Q: What surface of the target does this antibody Fv cover? The target is a GTP-binding protein from Gammaproteobacteria, possibly just one domain.

Target: MSLPPHDFPHLVHELPEFRERIRVLQAEDAHFARLYERYLDVSRELHGLGQDGEPLTGQAAVLASRRVHLKGVLYEMLRGD

Starting Fv: VH: EVQLVESGGGLVQPGGSLRLSCAASGFTISNYWMSWVRQAPGKGLEWVATINDDGGEKYYLDSVKGRFTISRDSSKNTLYLQMNSLRAEDTAVYYCAPAPQSLRGYWGQGTLVTVSS VL: DIQMTQSPSSLSASVGDRVTITCKASQNIFEPLAWYQQKPGKAPKTLIYLAEFLQTGVPSRFSGSGSGTDFTLTISSLQPEDFATYFCLQFLLPPYTFGQGTKVEIK

The two are predicted to dock like this:
């Protein structure tokens, strides 16, 4: 699977100190890879809603909440806690 | 060692006020979403309030909105719950904990609030 | 508001049994679901977060599964220390809501 498109933020951009560990876990940890894919999907969808010019609505609030929770788990896995 | 210690509970009359404190050690509470959860005697768990990591968003159970205020003091590493206009239905053990999206699964031991004439 | 319905409300089981507890959401909540264990007179303990991830220090006999509306906590081989009340919590959108709890009792 290729890296995500350039048109939305991705985890490496938000957590640059973990660039190498993100690459390793994505390749070697199935749980991390699945969560990372979900994080990318939600991030892409949220970005697309902002591009439509609509205010943050219930759908966007749901996506934002999911993104926060997925990022939180990915971060804790990266810390190694 | 992660530790959460609640305090400030007690007996209070309806309409009264209490401020609960949750002193944290072993982690910095401003890095996490923090919650208050309560449990009435013999009943299940009920979420009360959550504050996000930068303090910019606060969420409340509908029945406590306008009466309770969640806050924190980062310099004291302490979470607070200001409870005003207390009612008998607010009687419970109140726990503090990092919100579920944190991998920190530690809860305090709780502080009892009794609202009775 | 999102309602969480646990079933069963109680069950009796023997040491070594496989125990399954379910939690049903009134609407799609995707992944933000947690499971907690509580013993009498004690604070709750986090078991599972985001439906499937085991909290550090929780025995591997505990597992979580599901997404959307139907979620399951499984104890593969019940141990004496597992007799407790179990709660699910959705944390997709406020107000965050717990299930009513499932009491697991010794048979």
């Amino acid at each position: 699977m290729s890296l995500p498109p350039h048109d939305f933020p991705h985890l490496v951009h938000e957590l640059p100190e973990f660039r190498e560990r993100i690459r390793v876990l994505q390749a070697e940890d199935a749980h991390f890879a699945r969560l990372y894919e979900r994080y990318l999907d939600v991030s892409r969808e949220l970005h697309g809603l902002g591009q439509d010019g609509e205010p943050l609505t219930g759908q966007a609030a749901v996506l934002a909440s999911r993104r926060v929770h997925l990022k939180g788990v990915l971060y804790e896995m990266l810390r190694g806690d | 060692e992660v530790q959460l210690v609640e305090s400030g509970g007690g007996l209070v009359q309806p309409g009264g006020s209490l401020r609960l404190s949750c002193a944290a050690s072993g982690f910095t509470i401003s890095n996490y979403w923090m919650s208050w959860v309560r449990q009435a005697p013999g009943k299940g768990l009920e979420w009360v309030a959550t504050i996000n990591d930068d303090g910019g968003e606060k969420y409340y159970l509908d029945s406590v909105k306008g009466r309770f205020t969640i806050s924190r003091d980062s310099s004291k590493n302490t979470l607070y719950l200001q409870m005003n206009s207390l009612r008998a239905e607010d009687t419970a053990v109140y726990y503090c904990a990092p919100a579920p999206q944190s991998l920190r699964g530690y809860w305090g031991q709780g502080t009892l609030v009794t609202v009775s004439s | 508001d999102i309602q969480m319905t646990q079933s069963p409300s109680s069950l009796s089981a023997s040491v070594g049994d496989r125990v399954t507890i379910t939690c049903k959401a009134s609407q799609n909540i995707f992944e933000p679901l947690a499971w907690y264990q509580q013993k009498p007179g004690k604070a709750p303990k986090t078991l599972i977060y985001l439906a499937e991830f085991l909290q550090t220090g929780v025995p591997s006999r505990f597992s979580g599964s599901g997404s959307g509306t139907d979620f399951t906590l499984t104890i593969s081989s019940l141990q004496p220390e597992d007799f407790a009340t179990y709660f699910c919590l959705q944390f997709l959108l406020p107000p965050y809501t717990f299930g009513q709890g499932t009491k697991v009792e010794i048979k």

A: A largely helical face mixing hydrophobic side chains with arginines. All structures and binding effects here are computed, and only experiments could confirm them. HC and LC mark the antibody's heavy and light chains; unmarked residues are the target's. Numbering is sequential along each chain.

Q: LC Phe30 rests against Val62 and Arg66. Give me a call on LC phenylalanine 30 to tyrosine: keep, cut, or indifferent?

A: Indifferent; predicted binding is flat. Tyrosine's ring makes the same contacts. The starting design remains the reference, the best so far, on which each step builds.

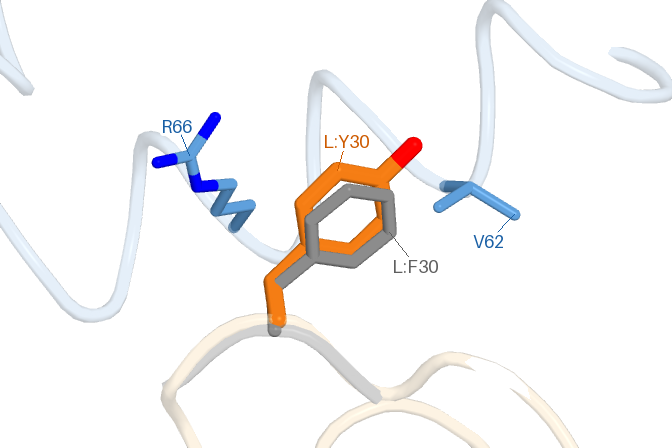
LC phenylalanine 30 to tyrosine beside Val62 and Arg66, with the old side chain gray, the new orange and target residues blue. Here and below, any dashes link polar atoms that lie close in one sampled model; the discussion ignores those that don't recur across predictions.

Q: HC Gln101 touches His69, HC Arg104 pairs with Asp81 near Arg79, LC Glu31 pairs with Arg38 and Arg66, and LC Thr56 grazes Asp81. What's the verdict on combining HC glutamine 101 to lysine, HC arginine 104 to glutamine, LC glutamate 31 to glutamine and LC threonine 56 to arginine?

A: Unfavorable: much weaker predicted binding, with no reliable placement. Removing salt bridges and adding positive charge against an arginine-rich face probably hurts, though no single mutation can be blamed.

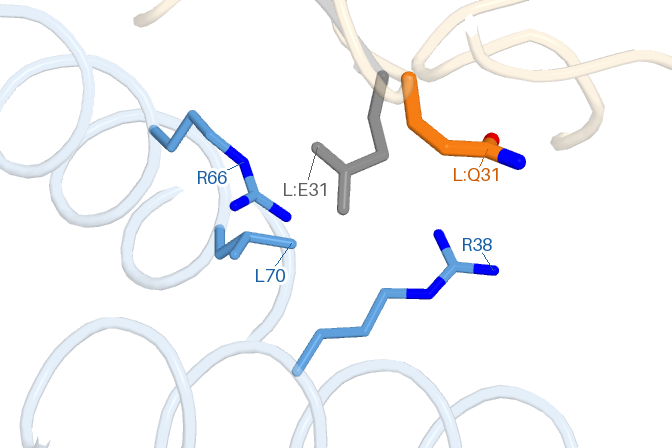
LC glutamate 31 to glutamine, overlaid on the earlier pose, with Arg38, Arg66 and Leu70.

Q: LC Glu52 forms salt bridges with Arg34 and Arg38. What would you expect LC glutamate 52 to isoleucine to do to binding?

A: Probably weaken it greatly. The pose is uncertain, but a hydrocarbon side chain cannot replace those charge pairs.

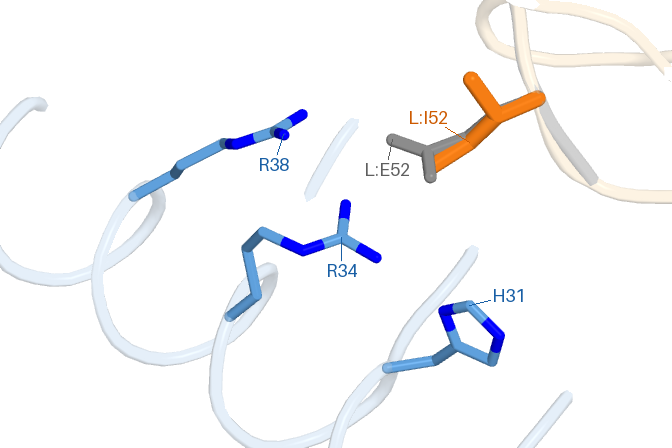
LC glutamate 52 to isoleucine, overlaid on the earlier pose, with His31, Arg34 and Arg38.

Q: Back at the ring against Val62 and Arg66, is LC phenylalanine 30 to glutamine deleterious?

A: Yes, it is predicted to be. No dependable pose emerges; a flexible polar chain probably packs less well than a ring.

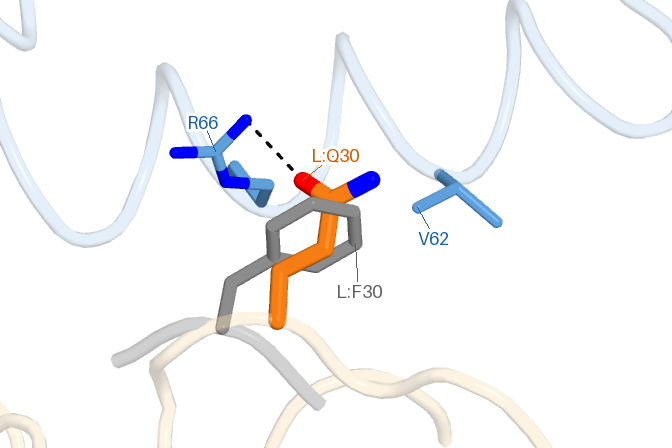
LC phenylalanine 30 to glutamine beside Val62 and Arg66.

Q: HC Leu103 lies against Glu76. Does HC leucine 103 to asparagine leave binding unchanged?

A: No, predicted binding goes up, and this becomes the reference. The asparagine has no steady contact. The pose shifts, bringing LC Leu93 onto Ala61 while breaking the bonds from HC Tyr32 to Arg79 and HC Arg104 to Asp81. Removing a greasy group beside a carboxylate may help, but the contacts don't settle it.

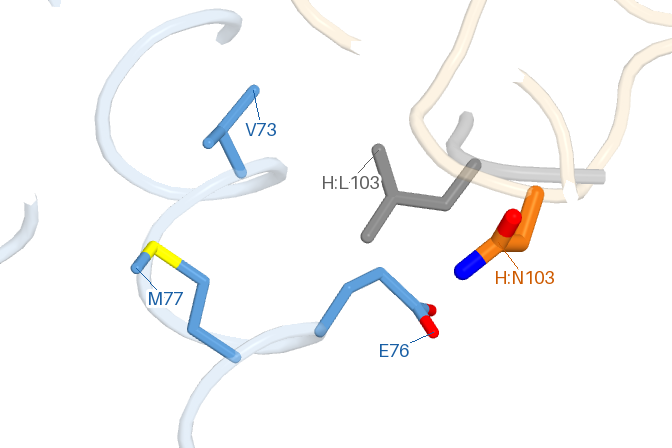
HC leucine 103 to asparagine with Val73, Glu76 and Met77.

Q: LC Leu92 touches Val62, and its backbone hydrogen-bonds to Ser65. Keep, cut, or indifferent on LC leucine 92 to phenylalanine?

A: Cut; computed binding worsens sharply. The antibody cannot be placed confidently, perhaps because the ring is too bulky here.

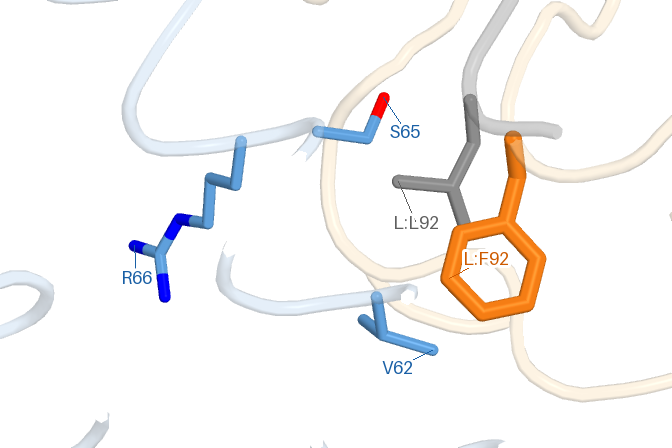
LC leucine 92 to phenylalanine with Val62, Ser65 and Arg66.

Q: LC Pro32 sits against His69. What's the verdict on LC proline 32 to aspartate?

A: Unfavorable: weaker predicted binding. Aspartate hydrogen-bonds to His69, and the shifted pose adds HC contacts with His69, Glu76 and Arg79 while losing Ala61. The cost of partly burying a charge may outweigh those gains.

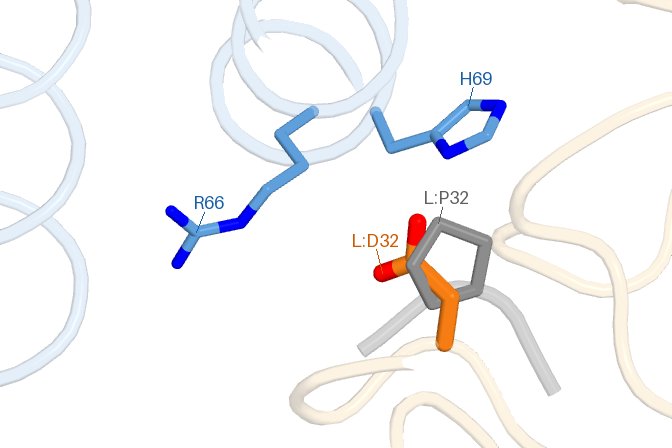
LC proline 32 to aspartate with Arg66 and His69.

Q: HC Asn31 has no steady partner, HC Ser102 touches Val73 and Glu76, HC Arg104 is near Arg79, and LC Phe30 covers Val62 and Arg66. What would you expect from combining HC asparagine 31 to arginine, HC serine 102 to isoleucine, HC arginine 104 to asparagine and LC phenylalanine 30 to valine?

A: Probably weaker binding. In a shifted pose, HC Arg31 reaches Tyr75, and HC Tyr32 and HC Gln101 gain packing. However, HC Ile102 only brushes Glu76, HC Asn104 has no steady partner, and LC Val30 keeps only Arg66. Lost packing may be responsible, but the effects cannot be separated.

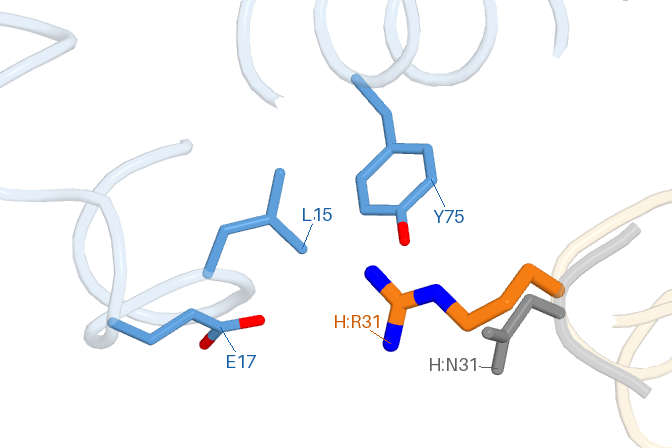
HC asparagine 31 to arginine with Leu15, Glu17 and Tyr75, the old binder overlaid on the new pose.

Q: Returning to the proline against His69, does LC proline 32 to asparagine leave binding unchanged?

A: No, modelled binding rises, making this the reference. Asparagine hydrogen-bonds to His69. The pose shifts, adding HC packing against His69, Glu76 and Arg79 and loosening LC contacts with Ala61 and Val73. Since aspartate also bonds to His69, the amide's advantage is plausibly its neutrality.

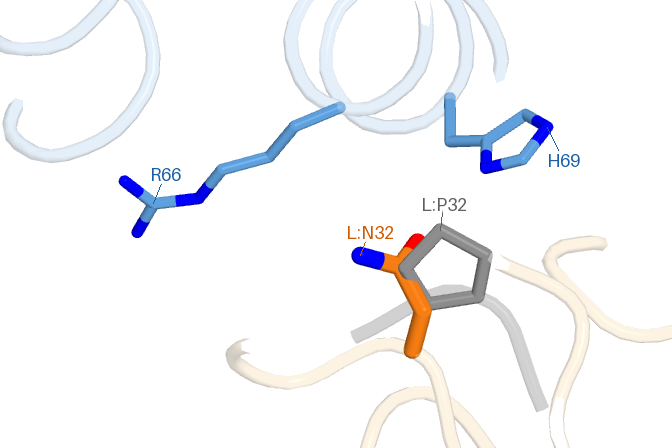
LC proline 32 to asparagine with Arg66 and His69.

Q: LC Phe91 holds His69 through packing and a backbone hydrogen bond. Your call on LC phenylalanine 91 to tyrosine?

A: Cut; predicted binding is far worse. The His69 contacts survive, but HC Ser102 and HC Asn103 lose the hydrogen bonds they make to Glu76 in the reference, and HC Arg104 approaches the like-charged Arg79. The harm may therefore be indirect.

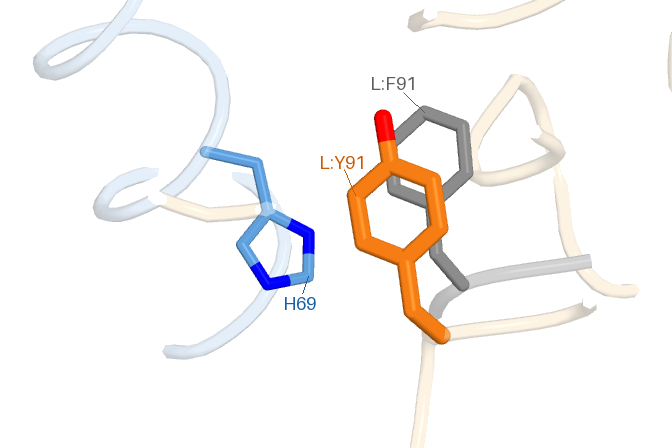
LC phenylalanine 91 to tyrosine beside His69.

Q: LC Leu92 now touches Val62 and Arg66, still bonding to Ser65. What's the verdict on LC leucine 92 to proline?

A: Unfavorable: much weaker computed binding. Proline keeps the backbone bond and rests on Ser65 but abandons Val62 and Arg66. Together with the phenylalanine result, this suggests leucine's size and shape matter.

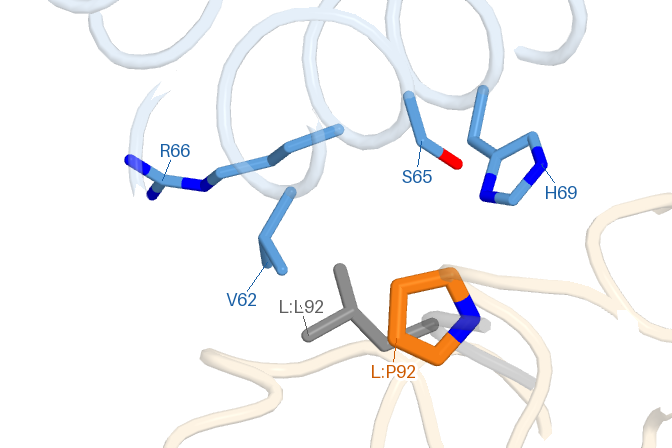
LC leucine 92 to proline with Val62, Ser65, Arg66 and His69.

Q: LC Tyr49, in the framework, just grazes Val73. What should LC tyrosine 49 to phenylalanine do to binding?

A: It is expected to weaken it greatly, leaving no trustworthy pose. Only a hydroxyl is removed, and that faint contact doesn't explain the loss.

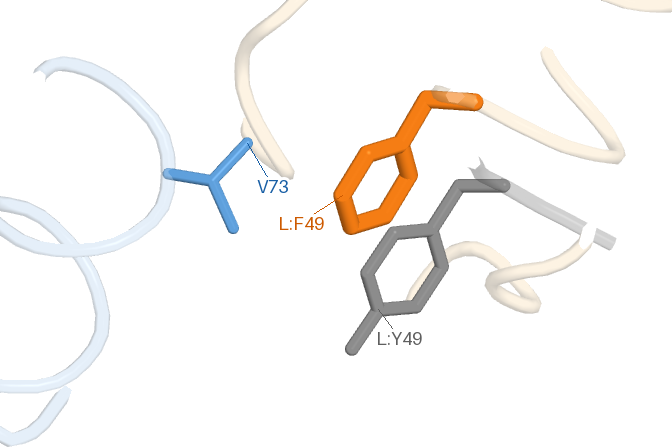
LC tyrosine 49 to phenylalanine beside Val73.

Q: HC Asn103 now lies against Glu76 and bonds to it through the backbone. Is HC asparagine 103 to histidine deleterious?

A: No, it is predicted to be neutral, so the reference stands. Histidine keeps those contacts and adds hydrogen bonds to Glu76 and the Asp81 backbone. These may merely replace bonds to water.

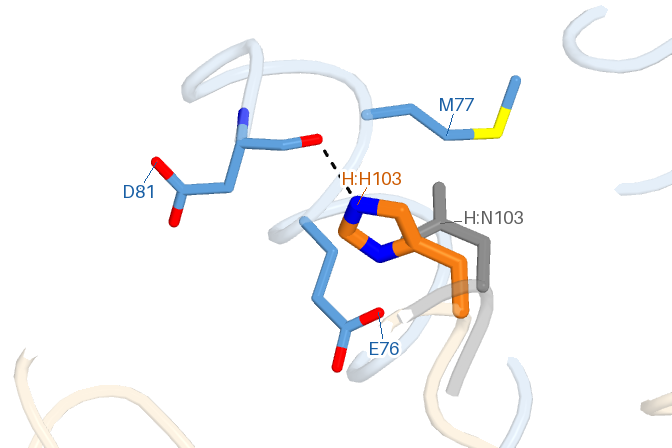
HC asparagine 103 to histidine with Glu76, Met77 and Asp81.

Q: At the salt bridges to Arg34 and Arg38, does LC glutamate 52 to serine leave binding unchanged?

A: No, predicted binding falls steeply, and the pose is unresolved. A small polar residue fails as isoleucine does, pointing to the missing negative charge.

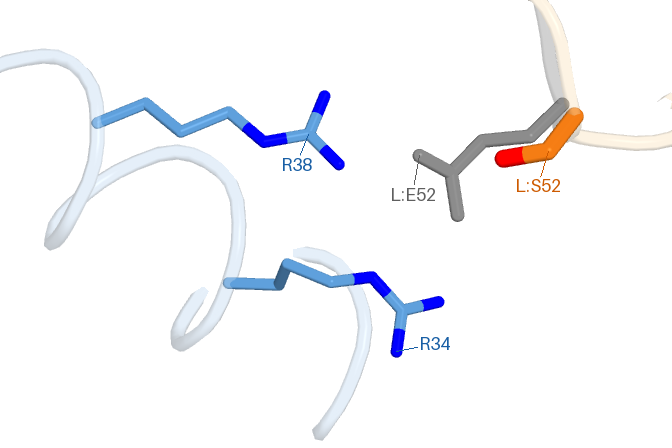
LC glutamate 52 to serine, overlaid on the earlier pose, with Arg34 and Arg38.

Q: HC Tyr32 touches Glu76, HC Ala99 has no steady contact, LC Leu50 meets Val73, and LC Phe91 holds His69. Your call on combining HC tyrosine 32 to histidine, HC alanine 99 to glycine, LC leucine 50 to phenylalanine and LC phenylalanine 91 to tyrosine?

A: Keep; predicted binding improves, and all four enter the reference. HC His32 hydrogen-bonds to Glu76 and Asp81, while LC Phe50 spans Leu35, His69, Leu70 and Val73. HC Gly99 has no steady contact, and LC Tyr91 retains His69. Elsewhere, HC Thr28 bonds to Asp81 and HC Asn31 to Arg79, though LC Glu31 loses its Arg38 salt bridge. Broader packing and new hydrogen bonds plausibly help, but no mutation earns individual credit, and LC Tyr91 alone is predicted to be harmful.

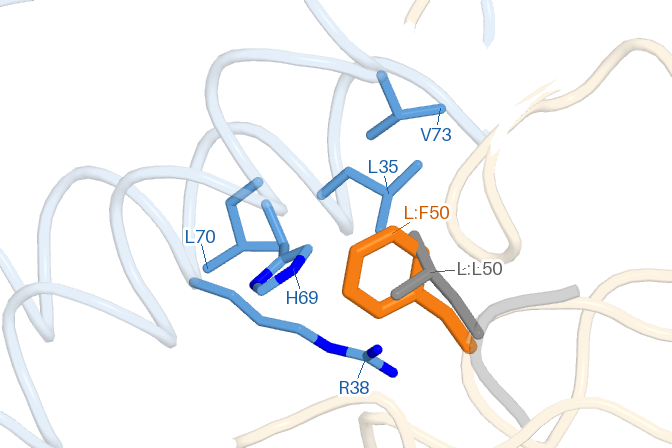
LC leucine 50 to phenylalanine with Leu35, Arg38, His69, Leu70 and Val73.

Q: Which design is best overall?

A: This one, which joins those four mutations to HC leucine 103 to asparagine and LC proline 32 to asparagine. It is predicted to bind far better than the start, with a confidently modelled interface.

Final Fv: VH: EVQLVESGGGLVQPGGSLRLSCAASGFTISNHWMSWVRQAPGKGLEWVATINDDGGEKYYLDSVKGRFTISRDSSKNTLYLQMNSLRAEDTAVYYCAPGPQSNRGYWGQGTLVTVSS VL: DIQMTQSPSSLSASVGDRVTITCKASQNIFENLAWYQQKPGKAPKTLIYFAEFLQTGVPSRFSGSGSGTDFTLTISSLQPEDFATYFCLQYLLPPYTFGQGTKVEIK

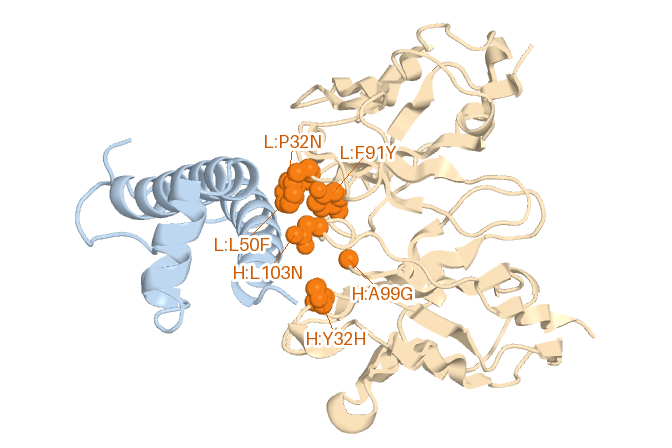
The final complex, with the target pale blue, the binder pale orange and side chains changed from the start as orange spheres.

Q: What does this target want from a binder?

A: The predictions favor a negative charge at LC 52 facing Arg34 and Arg38, an aromatic ring at LC 30 and leucine at LC 92 over Val62 and Arg66, and a neutral hydrogen-bonding partner for His69 at LC 32. They also favor tyrosine at LC 49 and a polar residue at HC 103 near Glu76. LC Phe50 on the hydrophobic patch and HC His32 by the acidic residues are supported only as a package with HC Gly99 and LC Tyr91.

They argue against removing the LC 52 charge, placing aspartate at LC 32, reshaping LC 92, or introducing LC Tyr91 alone. Extra hydrogen bonds by themselves do not ensure stronger predicted binding.